Q: What is the target?

A: It is a DnaD domain protein from Staphylococcus haemolyticus, possibly just one domain of it.

Q: The binder is a 74-residue minibinder, and these are the starting sequences.

Target: KSKKNYTRKNNSSINSDSDISKIFQLITKEIEMIQSPLKLQELEDEINLIKDNKLEITKVAIKYCKENNKDINYLIKVLKNWNNQGVDTKEKALAKVTPKKKKSNETDDVFATMKEKLGAN

Binder: SIQKILNRKMIKRIDEIQDIMDTMIESIASYFKSVLNSEEPYDREIMERLLDIKDKLQDSSDYLSPVKIDLELN

The predicted pose of the binder on its target:
Amino acid sequence: KSKKNYTRKNNSSINSDSDISKIFQLITKEIEMIQSPLKLQELEDEINLIKDNKLEITKVAIKYCKENNKDINYLIKVLKNWNNQGVDTKEKALAKVTPKKKKSNETDDVFATMKEKLGAN
Amino acid sequence: SIQKILNRKMIKRIDEIQDIMDTMIESIASYFKSVLNSEEPYDREIMERLLDIKDKLQDSSDYLSPVKIDLELN
């Protein structure tokens, strides 16, 4: 009946439905439109396993797929792997797709200084 | 599985190759640091070529990173 008063004290992921909608909009924009209902459901299932930081973590995976010309199947594999590995922050997701070793600030400064000297004269 | 063991070995080999490229980049940076601290003249064309080599090494190292990710997924 229509008399469903709110049950008190229920905590659920706030804005999960909104985040999923934003994620699918991003996937369509950046990768491709998902035409398979099976792939759509599989992708939604993996995204829903991400309890926190769902939008931020998934954005990292989408950006990587776009930059490397990967499809929806690859995105699903990435999210499955990350869920199995406990990737639950943006920082952990970035560590998965970022080149392992970065030059030090000192090294970058040396290259920038030499490049400036060569370009100025 | 045997395939996963082989993939992990290949990832380790790619890590080693990237480390070598990073060391070469650091060697070029060390040389540039010596040149910048020195009052002696240097050949501008040689410095420009070394900058270009450094960029190519960085690009090559970065190019290998997606291969490691592919191996982790399989």

Where is the site?

A: Two binder helices lie against the target's helical surface around Tyr64, Tyr74 and Trp82, its lysine-rich loop after Pro99, and its helix bearing Phe111, Met114 and Leu118. All structures and changes in binding here are computed, not measured. Each round is compared with the baseline, the best design so far.

Q: What does mutating the binder's glutamate 48 to phenylalanine do?

A: Glu48, in the second helix, rests against target Leu118. The mutation is predicted to be harmless but no gain, so it is dropped. The ring meets the same leucine, apparently no more usefully.

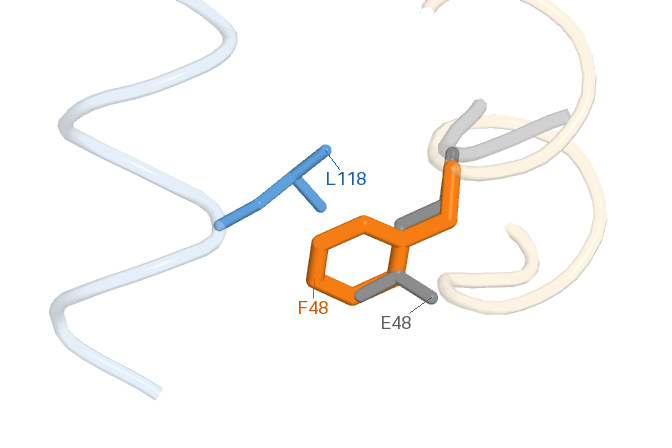
Glutamate 48 to phenylalanine beside target Leu118, with the old side chain gray, the new one orange and target residues blue. Here and below, any dashes link polar atoms that lie close in one sampled model; a bond that most other predictions lack is treated as absent in the text.

Q: What about phenylalanine 32 to methionine with arginine 44 to leucine?

A: In the first helix, Phe32 touches target Phe111 and Met114. In the second, Arg44 touches target Leu118 and Asn121 and hydrogen-bonds to the Leu118 backbone. The pair is predicted to be neutral and is not kept. Met32 retains both partners and Leu44 only the Leu118 packing, suggesting the hydrogen bond is dispensable.

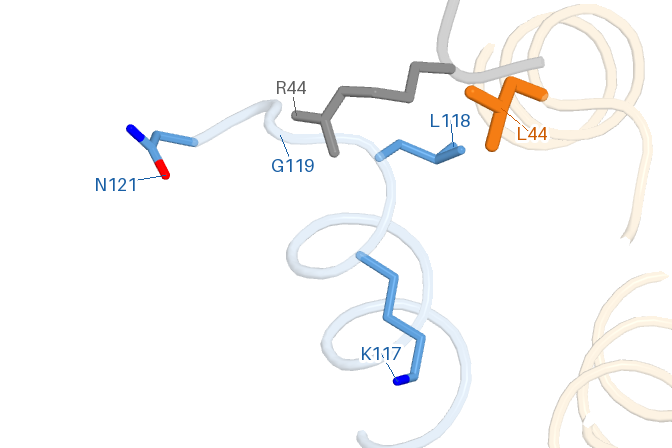
Arginine 44 to leucine, with target Lys117, Leu118 and Asn121.

Q: And lysine 54 to phenylalanine?

A: Lys54, in the second helix, lies against target Phe111. The prediction is neutral, leaving the baseline unchanged. The ring also reaches target Thr107, but that extra contact seems to matter little.

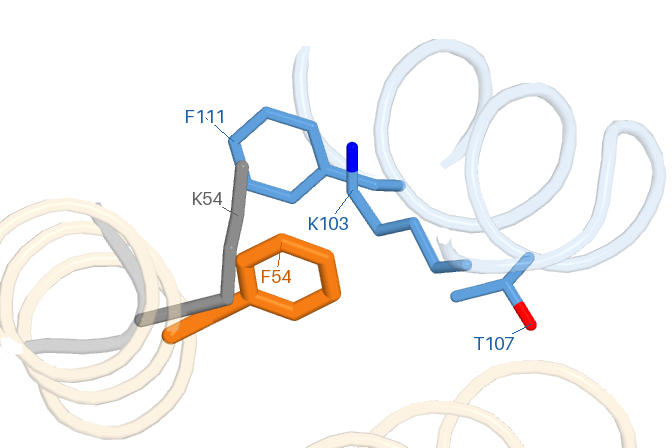
Lysine 54 to phenylalanine, with target Thr107 and Phe111.

Q: Isoleucine 69 to phenylalanine?

A: Ile69, late in the second helix, touches target Tyr64 and Val97. This is predicted to be helpful and becomes the baseline. Phe69 meets target Tyr64, Tyr74, Val78, Trp82 and Lys96. It probably fills this aromatic pocket better, although binder Asp70 loses its salt bridge to target Lys70.

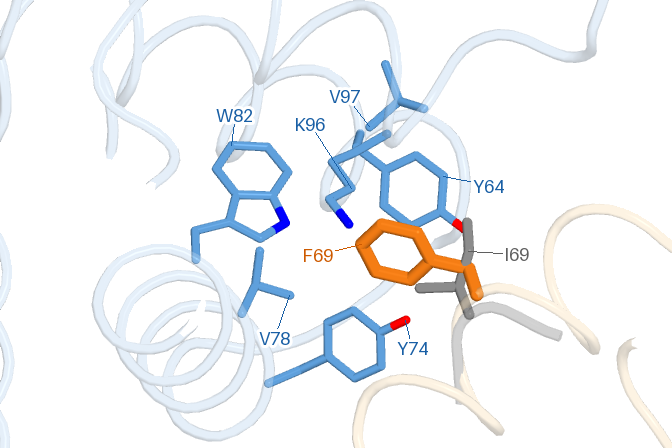
Isoleucine 69 to phenylalanine among target Tyr64, Tyr74, Val78 and Trp82.

Q: How does phenylalanine 32 to methionine fare alone?

A: Phe32 sits against target Phe111 and Met114. Replacing it is predicted to be harmless, without enough benefit to keep. Methionine covers the same residues, so a flexible hydrophobic chain seems to serve as well as a ring.

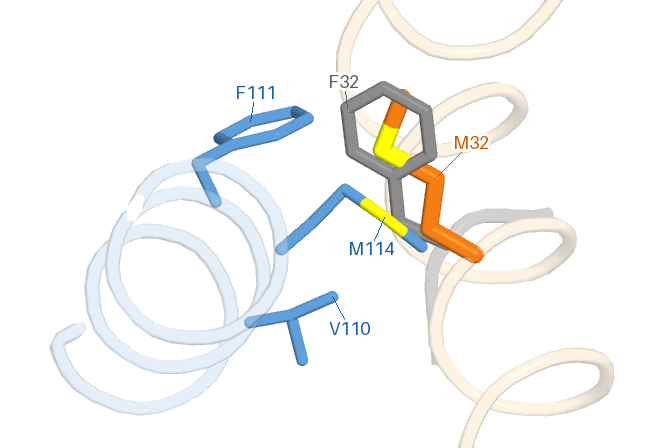
Phenylalanine 32 to methionine, with target Phe111 and Met114.

Q: Phenylalanine 69 to methionine, plus glutamate 72 to methionine?

A: Phe69 occupies the aromatic pocket, and nearby Glu72 makes a backbone hydrogen bond to target Asn81. Together the mutations are predicted to be neutral, so neither stays. The backbone bond survives, and Met69 still touches target Tyr64, Val78 and Trp82. Methionine may fill the pocket adequately, though the two effects cannot be separated.

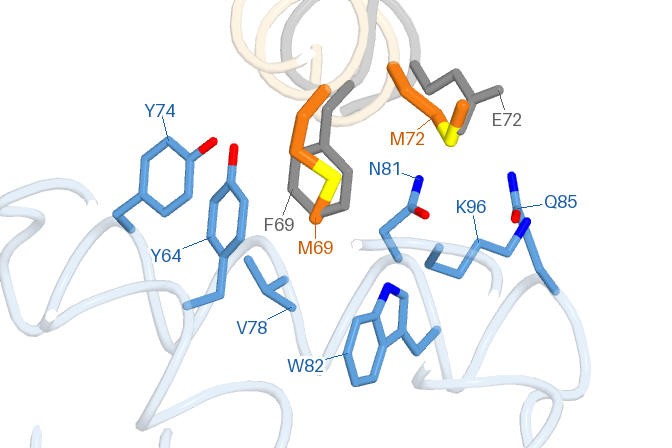
Phenylalanine 69 and glutamate 72, each to methionine, with target Tyr64, Asn81 and Trp82.

Q: Phenylalanine 69 to threonine?

A: The ring contacts target Tyr64, Tyr74, Val78, Trp82 and Lys96. This swap is predicted to be very harmful and is discarded. No reliable bound arrangement emerges, plausibly because threonine is too small and polar for the pocket.

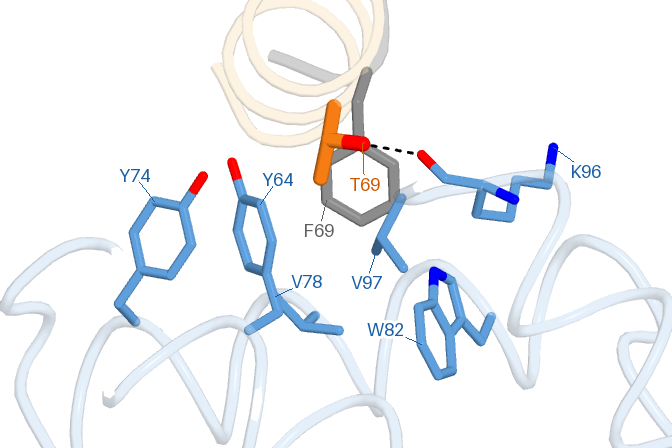
Phenylalanine 69 to threonine, with target Tyr64, Tyr74 and Trp82.

Q: Aspartate 70 to glutamate?

A: The binder's Asp70 leans on target Tyr74 and hydrogen-bonds to it. Lengthening it is predicted to be strongly harmful, so aspartate stays. Glu70 keeps both interactions and adds a salt bridge to target Lys70, so the contacts do not explain the loss.

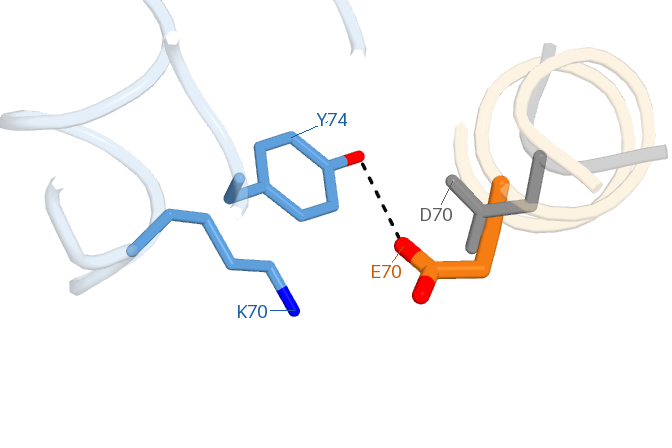
Aspartate 70 to glutamate, with target Lys70 and Tyr74.

Q: Valine 35 to methionine?

A: Val35, in the first helix, only grazes target Met114. The predicted effect is neutral, and the baseline stands. Methionine gets no firmer hold, suggesting a peripheral position.

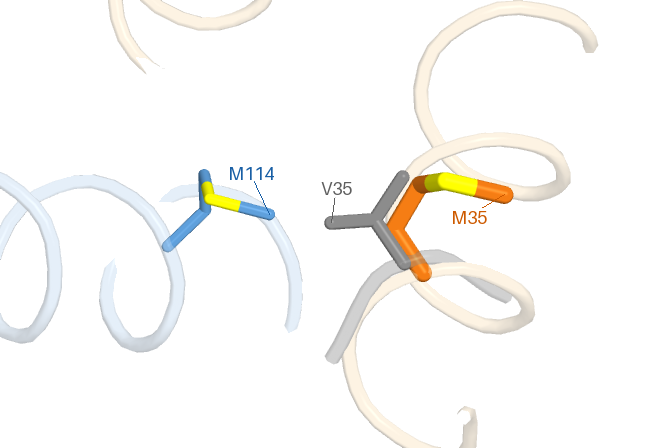
Valine 35 to methionine beside target Met114.

Q: Lysine 54 to proline?

A: Lys54 rests on target Phe111. Proline is predicted to be harmless, though no improvement, and is set aside. It still touches Phe111. Proline usually strains helices, so this tolerance deserves caution.

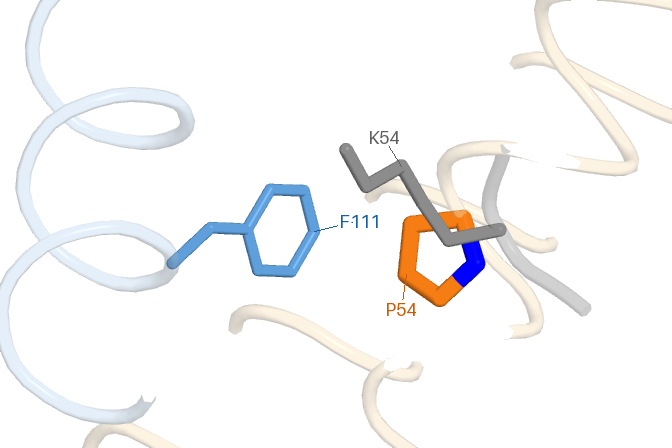
Lysine 54 to proline beside target Phe111.

Q: Serine 65 to aspartate?

A: Ser65, in the second helix, brushes target Pro99. The mutation is predicted to be helpful and joins the baseline. Asp65 sits more fully against Pro99. Its negative charge may also suit the lysine-rich loop, although it forms no salt bridge.

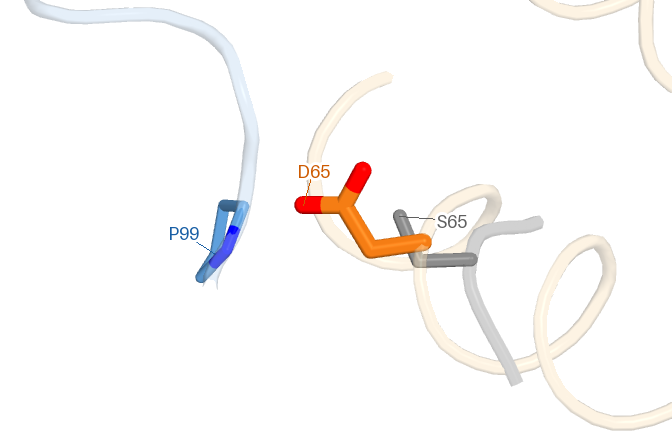
Serine 65 to aspartate beside target Pro99.

Q: On this baseline, what does phenylalanine 32 to methionine do?

A: Phe32 still touches target Phe111 and Met114. Again the prediction is neutral, and phenylalanine remains. Met32 keeps both contacts. Elsewhere, binder Asp62 pairs with target Lys103 while binder Lys54 nears the like-charged target Lys115, effects that might cancel.

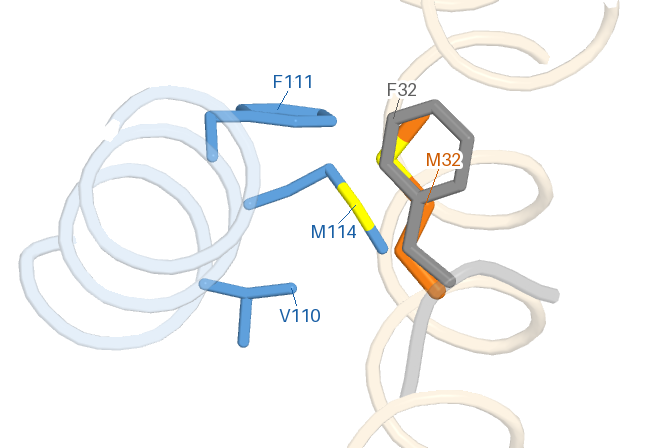
Phenylalanine 32 to methionine, with target Val110, Phe111 and Met114.

Q: Aspartate 22 to serine?

A: Asp22, in the first helix, now forms a salt bridge with target Lys103. Removing it is predicted to be harmless, but brings no gain and is not adopted. Serine has no lasting target contact. Binder Asp62 takes over the lysine, perhaps compensating.

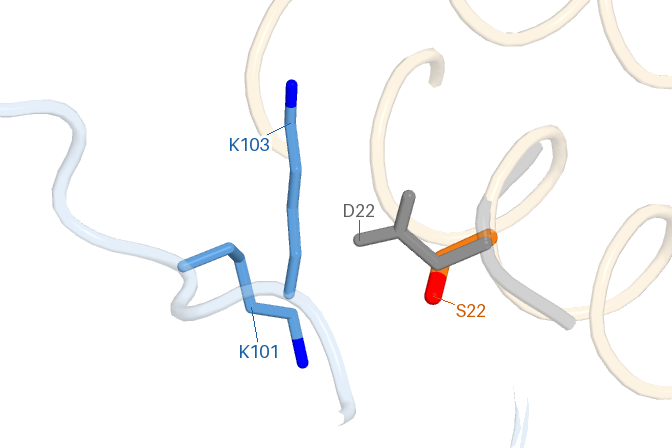
Aspartate 22 to serine, with target Lys101 and Lys103.

Q: Phenylalanine 32 to methionine together with glutamate 72 to aspartate?

A: Phe32 touches target Phe111 and Met114. Glu72 has its backbone bond to target Asn81 and a salt bridge to target Lys96. This combination is predicted to be helpful, and both mutations carry forward. Those contacts persist, and the shorter Asp72 adds a hydrogen bond to target Gln85. Since Met32 alone is neutral on the same baseline, Asp72 is the likely contributor, though it may depend on the pairing.

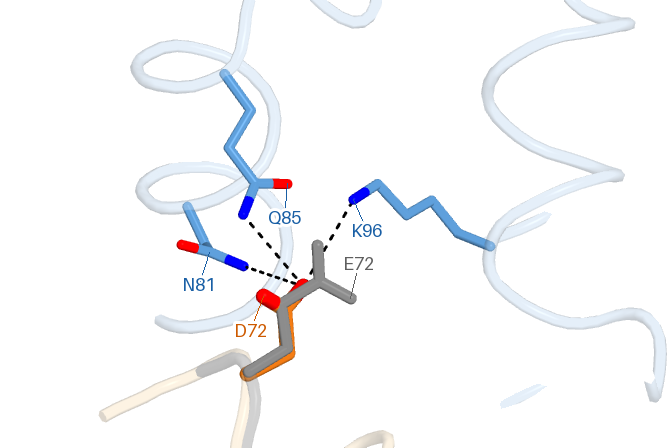
Glutamate 72 to aspartate, with target Asn81, Gln85 and Lys96.

Q: Glutamine 18 to tryptophan?

A: Gln18, in the first helix, has no consistent target contact. The mutation is predicted to be severely harmful and is rejected. Trp18 settles on target Lys101, while binder Asp22 loses that residue and binder Leu36 and Tyr42 lose target Lys117 and Met114, respectively. The bulky ring may shift how the helix sits.

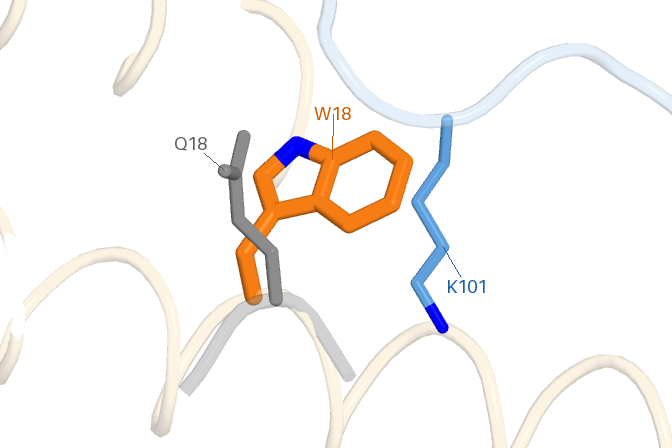
Glutamine 18 to tryptophan beside target Lys101.

Q: Leucine 51 to tryptophan?

A: Leu51, in the second helix, lies against target Phe111 and Lys115. Tryptophan is predicted to be very harmful, so leucine stays. Trp51 keeps both partners, but binder Asp22 loses target Lys101 and binder Tyr42 loses target Met114. Crowding is a plausible cause.

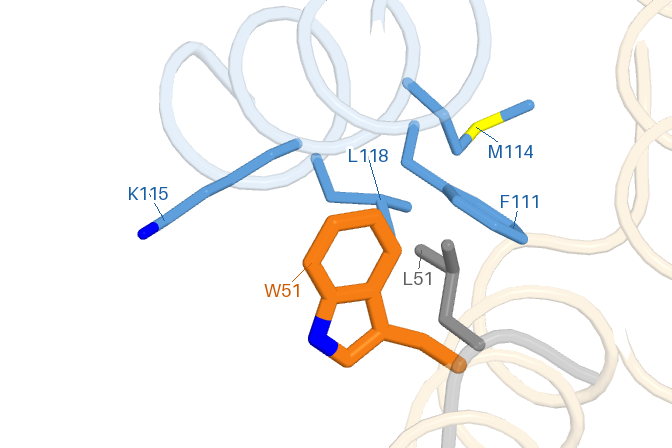
Leucine 51 to tryptophan, with target Phe111, Met114, Lys115 and Leu118.

Q: Which design is best overall?

A: The one carrying Met32, Asp65, Phe69 and Asp72. It is predicted to bind far better than the start, with a confidently modelled interface.

Final binder: SIQKILNRKMIKRIDEIQDIMDTMIESIASYMKSVLNSEEPYDREIMERLLDIKDKLQDSSDYLDPVKFDLDLN

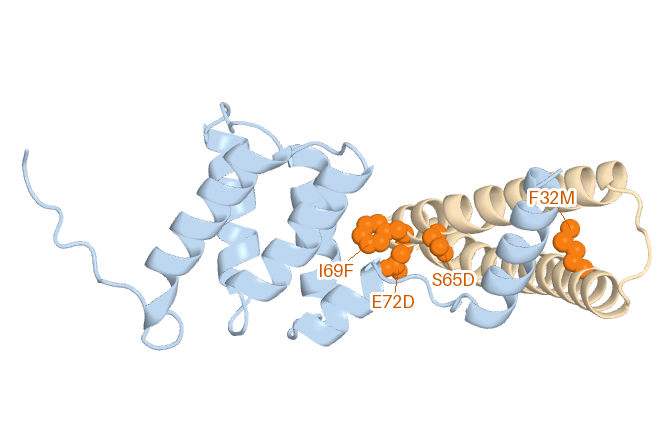
The whole final complex, with the target pale blue, the binder pale orange and side chains that differ from the start as orange spheres.

Q: What does this target want from a binder?

A: The predictions favor two hydrophobic anchors. One is a large side chain at binder position 69, phenylalanine or possibly methionine, in the pocket of target Tyr64, Tyr74, Val78 and Trp82, with binder Leu73 alongside. The other covers target Phe111, Met114 and Leu118, using binder Ile25, Ile28, Ala29, Leu36, Met47, Leu51 and either methionine or phenylalanine at 32.

Around the pocket, they favor short acidic side chains on the binder: Asp65 against target Pro99, Asp70 bonding to target Tyr74, and Asp72 reaching target Gln85 and Lys96. Binder positions 22, 35, 44, 48 and 54 tolerate the substitutions tried. The predictions argue against threonine at 69, glutamate at 70 and tryptophan at 18 or 51, even where the mutation adds a contact.